Q: What surface of the target does the binder cover?

A: The target is a tetracycline repressor TetR C-terminal domain-containing protein from Hyphomicrobiales. The starting design, a 64-residue minibinder, lays two helices over a largely helical, leucine-rich surface with charged residues along its edge. The structures and binding effects described here are computed, and only experiments could confirm them.

Q: The sequences are these.

Target: MSEKALLLEARLATLEYMLQRLYMITYASNKTPEETIRAAHSAILEKRRTERWPTKDPAQAALASGAFEDSFAEFLSGLELMLEDQGLLKK

Starting binder: MSEEEREKKESLLEYILELAKALFKIIDKLYKSGNITKERAKELAKEALTETREAVKSVIEQFS

A model of the two together, with the target as the first chain:
């Protein structure tokens, strides 16, 4: 992986972390119950699985949708670890 | 730049812009609901803008 590609991945990870942090702040501020958080995350994954990727090529759309779903799962997993660390979710 | 590289660049820029829109939307909502101060909202918005700008720059450099 080139230095430029590594830097780009770090920049994307930073934006994703900032978004995770804002979700954590929102859940904490609203005192959102654990079961509500888990239900919301499951609904996000299910909705994402059924959304079409913006492309006209069916093969590319299927590939992008699969990769996109995996990225959201990783994002939510990172958020859930953060929430566990803050006591908003039980281990 | 090949057609595949152009499409990848455009997809990355769109993703970055969608992340940025989500960040500002949540910051605005937290401020308007009274959950963060105006000063904290300004700090978070500045951080989001800076990181968005750097991510866009990084995409441009990757595909230049």
């Amino acid at each position: 992986m080139s230095e430029k590609a590594l830097l780009l991945e770090a920049r994307l990870a930073t934006l994703e972390y900032m978004l995770q942090r804002l979700y954590m702040i929102t859940y904490a501020s609203n005192k959102t119950p654990e079961e509500t958080i888990r239900a919301a995350h499951s609904a996000i994954l299910e909705k994402r699985r059924t959304e079409r990727w913006p492309t006209k090529d069916p093969a590319q759309a299927a590939l992008a949708s699969g990769a996109f779903e995996d990225s959201f799962a990783e994002f939510l997993s990172g958020l859930e670890l953060m929430l566990e660390d803050q006591g908003l979710l039980k281990k | 730049m090949s057609e595949e590289e152009r499409e990848k660049k455009e997809s990355l820029l769109e993703y970055i812009l969608e992340l940025a829109k989500a960040l500002f939307k949540i910051i605005d909502k937290l401020y308007k609901s009274g959950n963060i101060t105006k000063e904290r909202a300004k700090e978070l918005a500045k951080e989001a803008l800076t990181e968005t700008r750097e991510a866009v720059k990084s995409v441009i450099e990757q595909f230049s």

How do they fit together?

A: The binder's first helix sets Y15, I16, L19, A22, L23, I26, I27 and L30 against a target strip that includes L12, L15, M18, L19 and L22. Its second helix forms salt bridges with target R11 and R21 and covers target L8. Every mutation is in the binder, and each mutant is built on and compared with the incumbent, the best design so far.

Q: What does E54K do?

A: Predicted affinity is about the same. Binder E54, in the second helix, forms a salt bridge with target R11. Lysine still lies against that arginine but puts like charges together, and binder E51 loses its own bridge to R11. These charge pairs seem to contribute little here, and the starting design remains the incumbent.

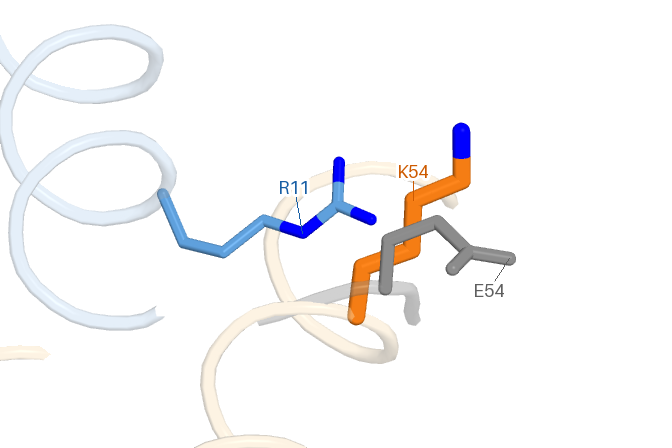
E54K beside target R11, with the old side chain in gray, the new one in orange and the target in blue. Only one of the repeated predictions is pictured each time, with dashes for its possible hydrogen bonds; only those that persist from model to model count as bonds in the text.

Q: And S11V/E54K/Q62L?

A: Predicted binding is essentially unchanged. Neither serine nor valine at binder position 11, in the first helix, makes steady contact, and K54 again disrupts the bridges to target R11. Near the binder's C-terminus, L62 keeps glutamine's contacts with target K4 and A5 but loses target L8 and the hydrogen bond to the A5 backbone. A new backbone hydrogen bond between binder E61 and target K4 may compensate. The mutations are not kept.

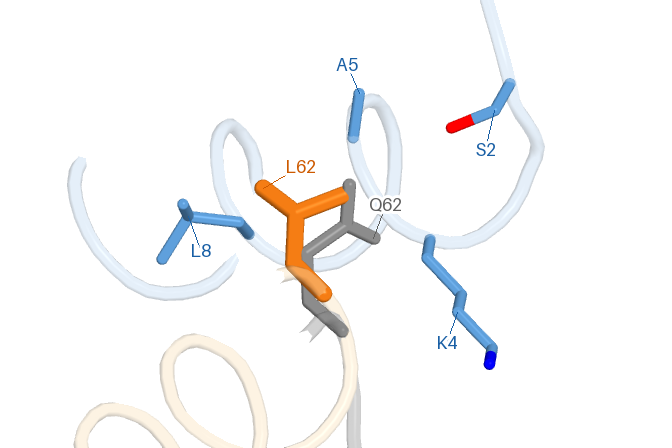
Q62L with target S2, K4, A5 and L8.

Q: How does A22K/E47D/A55E fare?

A: It is predicted to bind far more weakly, and its placement on the target is unreliable. In the incumbent, binder A22 rests on target L19, binder E47 pairs with target R21, and binder A55 grazes target L8, R11 and L15. Replacing both alanines with long, charged side chains probably forces charge into tight, oily spaces, while aspartate shortens the reach toward R21. No single mutation can be blamed.

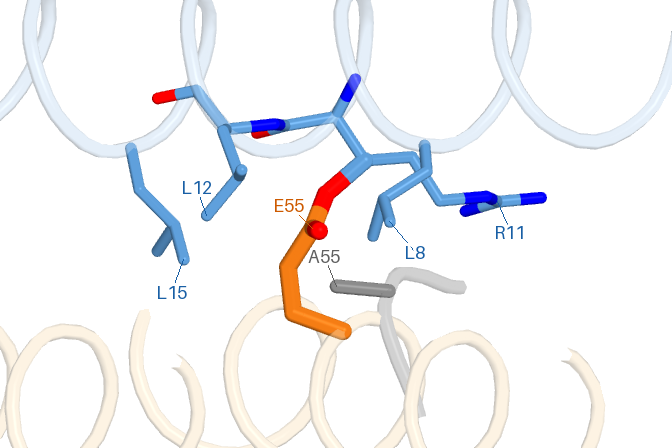
A55E with target L8, R11, L12 and L15.

Q: What about I26Y/E47Q/E54D?

A: Predicted affinity is much lower. Binder Y26 keeps isoleucine's contacts with target L22 and Y23 and adds T26. Binder Q47 trades the salt bridge to target R21 for contact with M18, while D54 still pairs with target R11. Elsewhere, binder Y15 loses target L12 and binder L23 loses target L22, though some new contacts form. The bulky ring may unsettle the first helix, but the lost salt bridge could also matter.

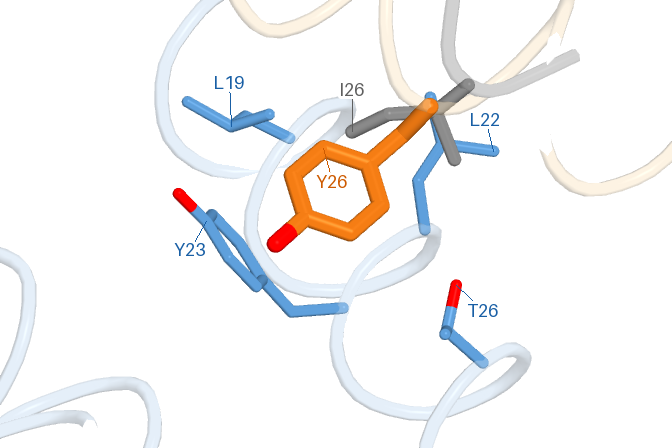
I26Y with target L19, L22, Y23 and T26.

Q: What happens with V59I?

A: The mutant is predicted to bind more weakly. Valine and isoleucine both lie against target L8 from the second helix, so the contacts do not explain the loss. There may simply be little room for the extra carbon.

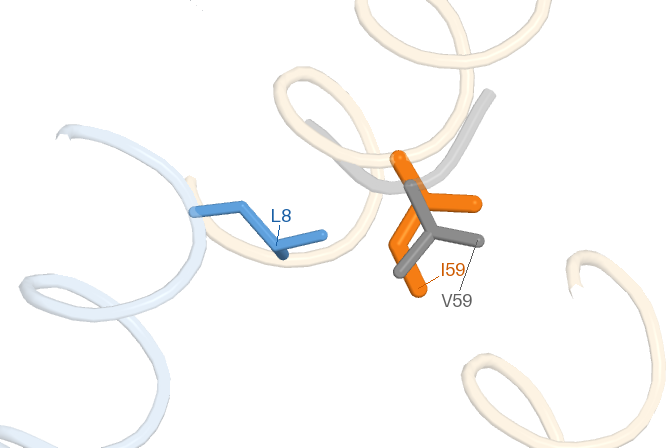
V59I with target L8.

Q: And A55W?

A: The modelled interface deteriorates sharply, leaving no trustworthy binding arrangement. Binder A55 only brushes target L8, R11 and L15, but light contact need not mean spare room. This mutation stands alone, and it suggests that the gap is too shallow for tryptophan. That also fits the earlier mutant carrying glutamate here.

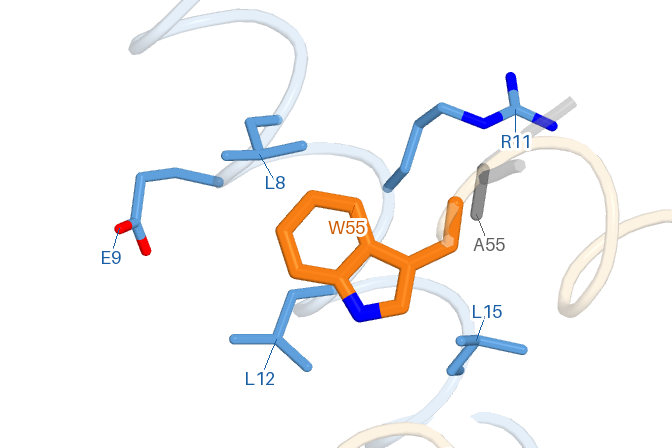
A55W with target L8, E9, R11, L12 and L15.

Q: What does N35H/A48V give?

A: Predicted affinity holds roughly level. In the loop between the binder's helices, H35 keeps asparagine's contact with target S29 and adds a hydrogen bond to target N30. Binder V48 meets target M18 more fully than alanine does. However, binder I16 loses target L15 and binder A22 loses target L19, so gains and losses may cancel. The incumbent stays.

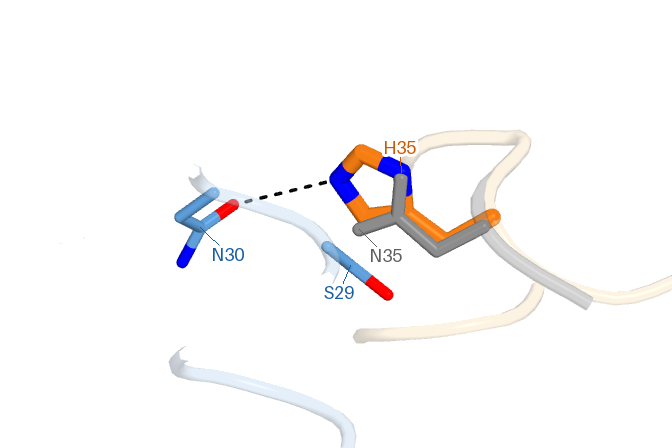
N35H with target S29 and N30.

Q: How about L12T?

A: There is no clear change in predicted binding. Binder L12, in the first helix, only skims target L8 and L12, and threonine settles against target L8. The position appears to tolerate a smaller, more polar residue without profiting from it, and leucine is retained.

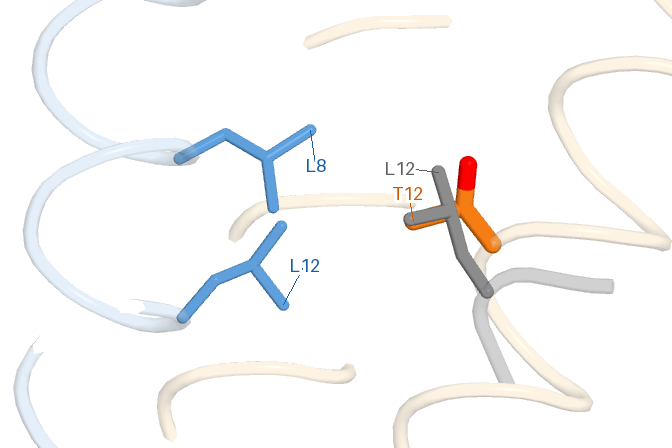
Binder L12T with target L8 and L12.

Q: What comes of Y15P/L23P?

A: Predicted binding is far weaker, and the complex cannot be modelled with confidence. Binder Y15 normally touches target L12 and F68 and hydrogen-bonds to E16, while binder L23 nestles among target M18, L19 and L22. Proline gives up those side chains and lacks the backbone hydrogen that a helix needs, so the pair probably distorts the first helix too.

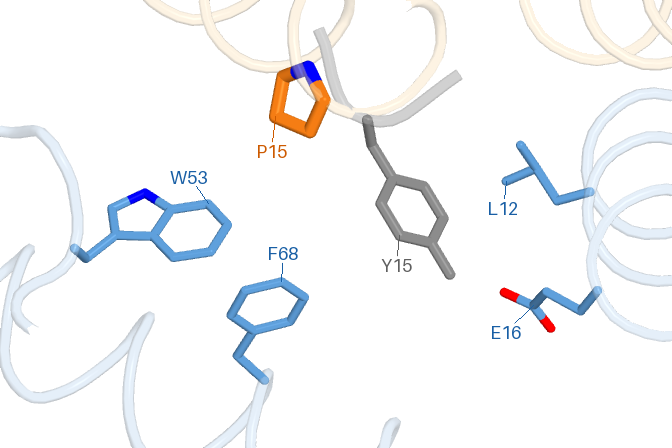
Y15P, with the mutant laid onto the earlier design's pose, beside target L12, E16, W53 and F68.

Q: And E10A/E14R/S58A?

A: Predicted affinity is higher, and this mutant becomes the incumbent. Neither original glutamate, both in the first helix, has a steady target contact. Binder R14 now forms a salt bridge with target E51, lies against W53 and F68, and hydrogen-bonds to the R52 backbone. Arginine suits such a site because it offers both a positive charge and a flat group to set against aromatic rings. Binder A10 grazes target W53, and A58 stays on target L8 without serine's hydrogen bond.

The pose also shifts: binder E3 and E7 reach target Q60 and binder S11 reaches A64, while contacts with target L15, L22 and I25 thin out. R14 is a plausible driver, but it is never tested alone.

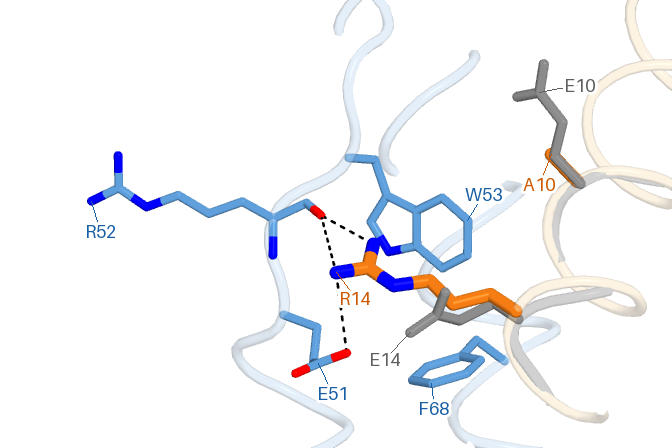
E14R and E10A, with the old binder laid onto the new pose, beside target E51, R52, W53 and F68.

Q: What does S11V/N35H do?

A: The modelled interface improves, and both mutations are carried forward. In the shifted pose, binder S11 hydrogen-bonds to the backbone of target A64 and F68. Valine gives up those bonds for nonpolar contact with target W53, A64, A67 and F68. Binder H35 replaces asparagine's hydrogen bond to target S29 with one to N30, while still touching S29.

Each mutation appears earlier in a mutant with no predicted gain, when position 11 has no steady partner. The new pose may be what makes valine useful, although its share cannot be separated from histidine's.

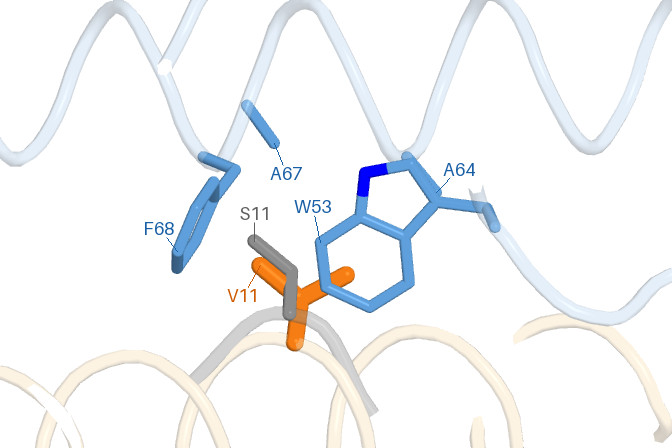
S11V with target W53, A64, A67 and F68.

Q: What about L19R/K29R/E47F?

A: This mutant is predicted to bind much more weakly, with no dependable docked structure. Binder L19 sits against target L19 and F75, an oily setting where arginine's charge is likely to be costly. Binder K29 only brushes target T26 and N30, and binder E47 now just skims target M18. L19R is therefore the main suspect, though the other mutations may contribute.

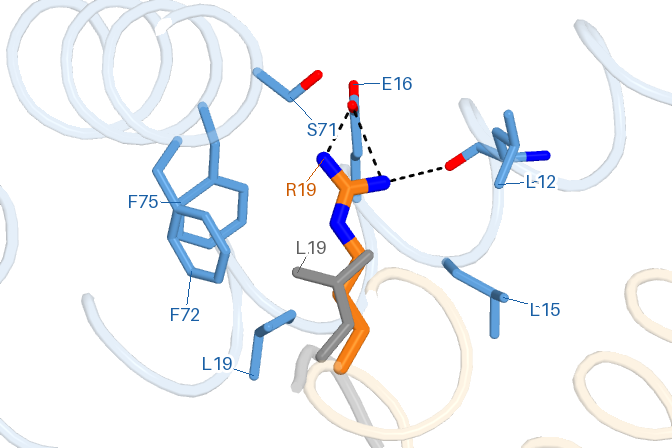
Binder L19R with target L12, L15, E16, L19, S71, F72 and F75.

Q: And L12V/I16W/I26T?

A: Predicted affinity falls steeply, and the binder's position becomes uncertain. Binder L12 is peripheral and tolerates threonine earlier. Binder I16, however, fits against target L12 and L15, where tryptophan may be too large. Binder I26 covers target L22, Y23 and T26, and threonine offers less nonpolar surface there. Crowding, lost coverage or both could be responsible.

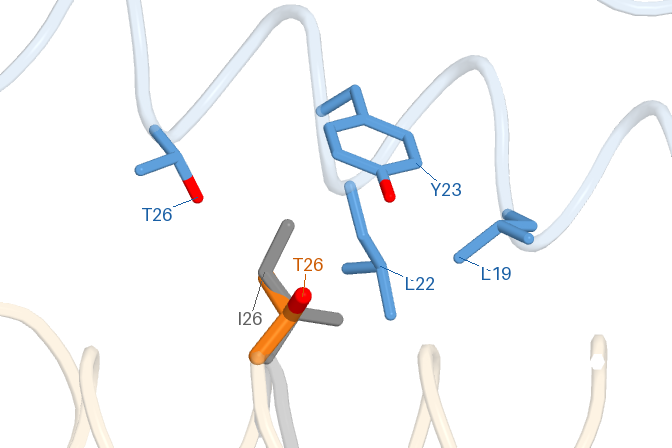
I26T, with the mutant laid onto the earlier design's pose, beside target L19, L22, Y23 and T26.

Q: How does E7L fare?

A: It is predicted to bind more tightly and becomes the incumbent. Near the start of the first helix, binder E7 touches only target Q60. Leucine keeps that contact and adds P54 and T55 in a target loop. Binder Y15 also regains target L12, while a few contacts disappear, including the hydrogen bond from binder H35 to target N30. The gain belongs to this lone mutation, probably because leucine covers the nonpolar parts of the loop better than a charged side chain can.

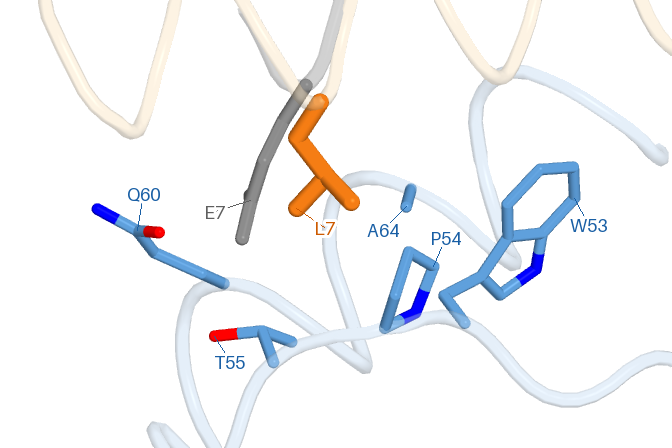
E7L with target W53, P54, T55, Q60 and A64.

Q: What happens with L19T/L23E/E54A?

A: The modelled interface deteriorates severely, and no convincing pose remains. Binder L19 touches target F75 and binder L23 touches target M18 and L19, so threonine and glutamate bring polarity into the hydrophobic center. E54A also removes a salt bridge to target R11. Since E54K has little effect in the starting design, losing the leucines is the likelier cause.

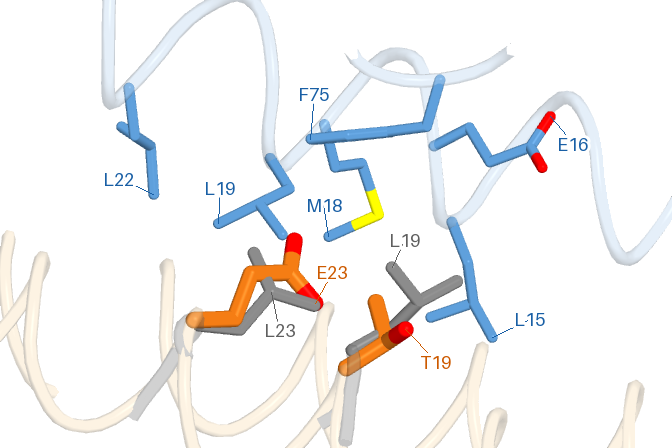
Binder L19T and L23E, with the mutant laid onto the earlier design's pose, beside target L15, E16, M18, L19, L22 and F75.

Q: And V59T/E61K?

A: Predicted binding is about as strong as before, so the incumbent stands. Threonine at binder position 59 loosens valine's contact with target L8, and binder position 61 only grazes target K4 with either charge. Threonine is close to valine in size, so, taken with V59I, this suggests that size matters more than polarity at 59.

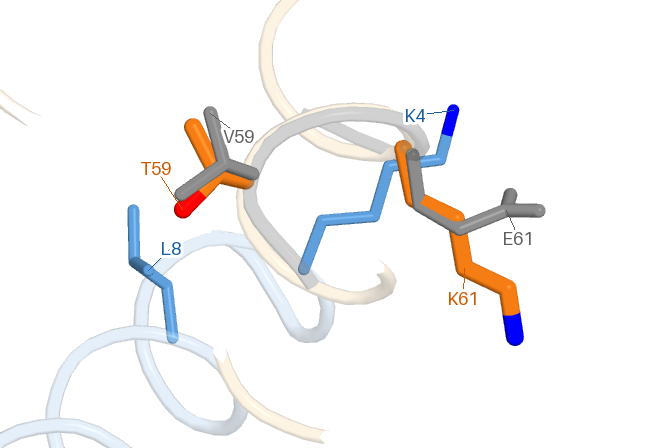
V59T and E61K with target K4 and L8.

Q: Which design is best overall?

A: The one carrying E7L/E10A/S11V/E14R/N35H/S58A. Its predicted binding is far stronger than the starting design's, and its interface is modelled with confidence.

Final binder: MSEEERLKKAVLLRYILELAKALFKIIDKLYKSGHITKERAKELAKEALTETREAVKAVIEQFS

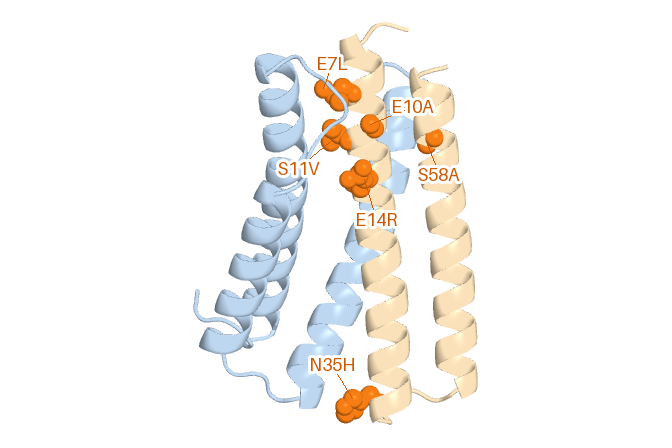
The whole final complex, with the target in pale blue, the binder in pale orange and side chains that differ from the start as orange spheres.

Q: What does this target want from a binder?

A: The predictions favor an unbroken first helix with a hydrophobic center: binder Y15 against target L12, E16 and F68, and binder I16, L19, A22, L23 and I26 against the target's leucine strip and F75. They also favor extending that face, with leucine at 7 on target P54 and T55, valine at 11 among target W53, A64, A67 and F68, and arginine at 14 beside target E51. Only the leucine's benefit is shown in isolation.

On the second helix, they favor small residues near target L8, with alanine at 55 and nothing larger than valine at 59. Binder E51 and E54 pair with target R11, but those bridges appear dispensable, at least in the starting pose. The predictions argue against bulk at 55 and, from combined mutants, against prolines in the first helix, charged or polar residues in the hydrophobic center, and large rings at 16 or 26.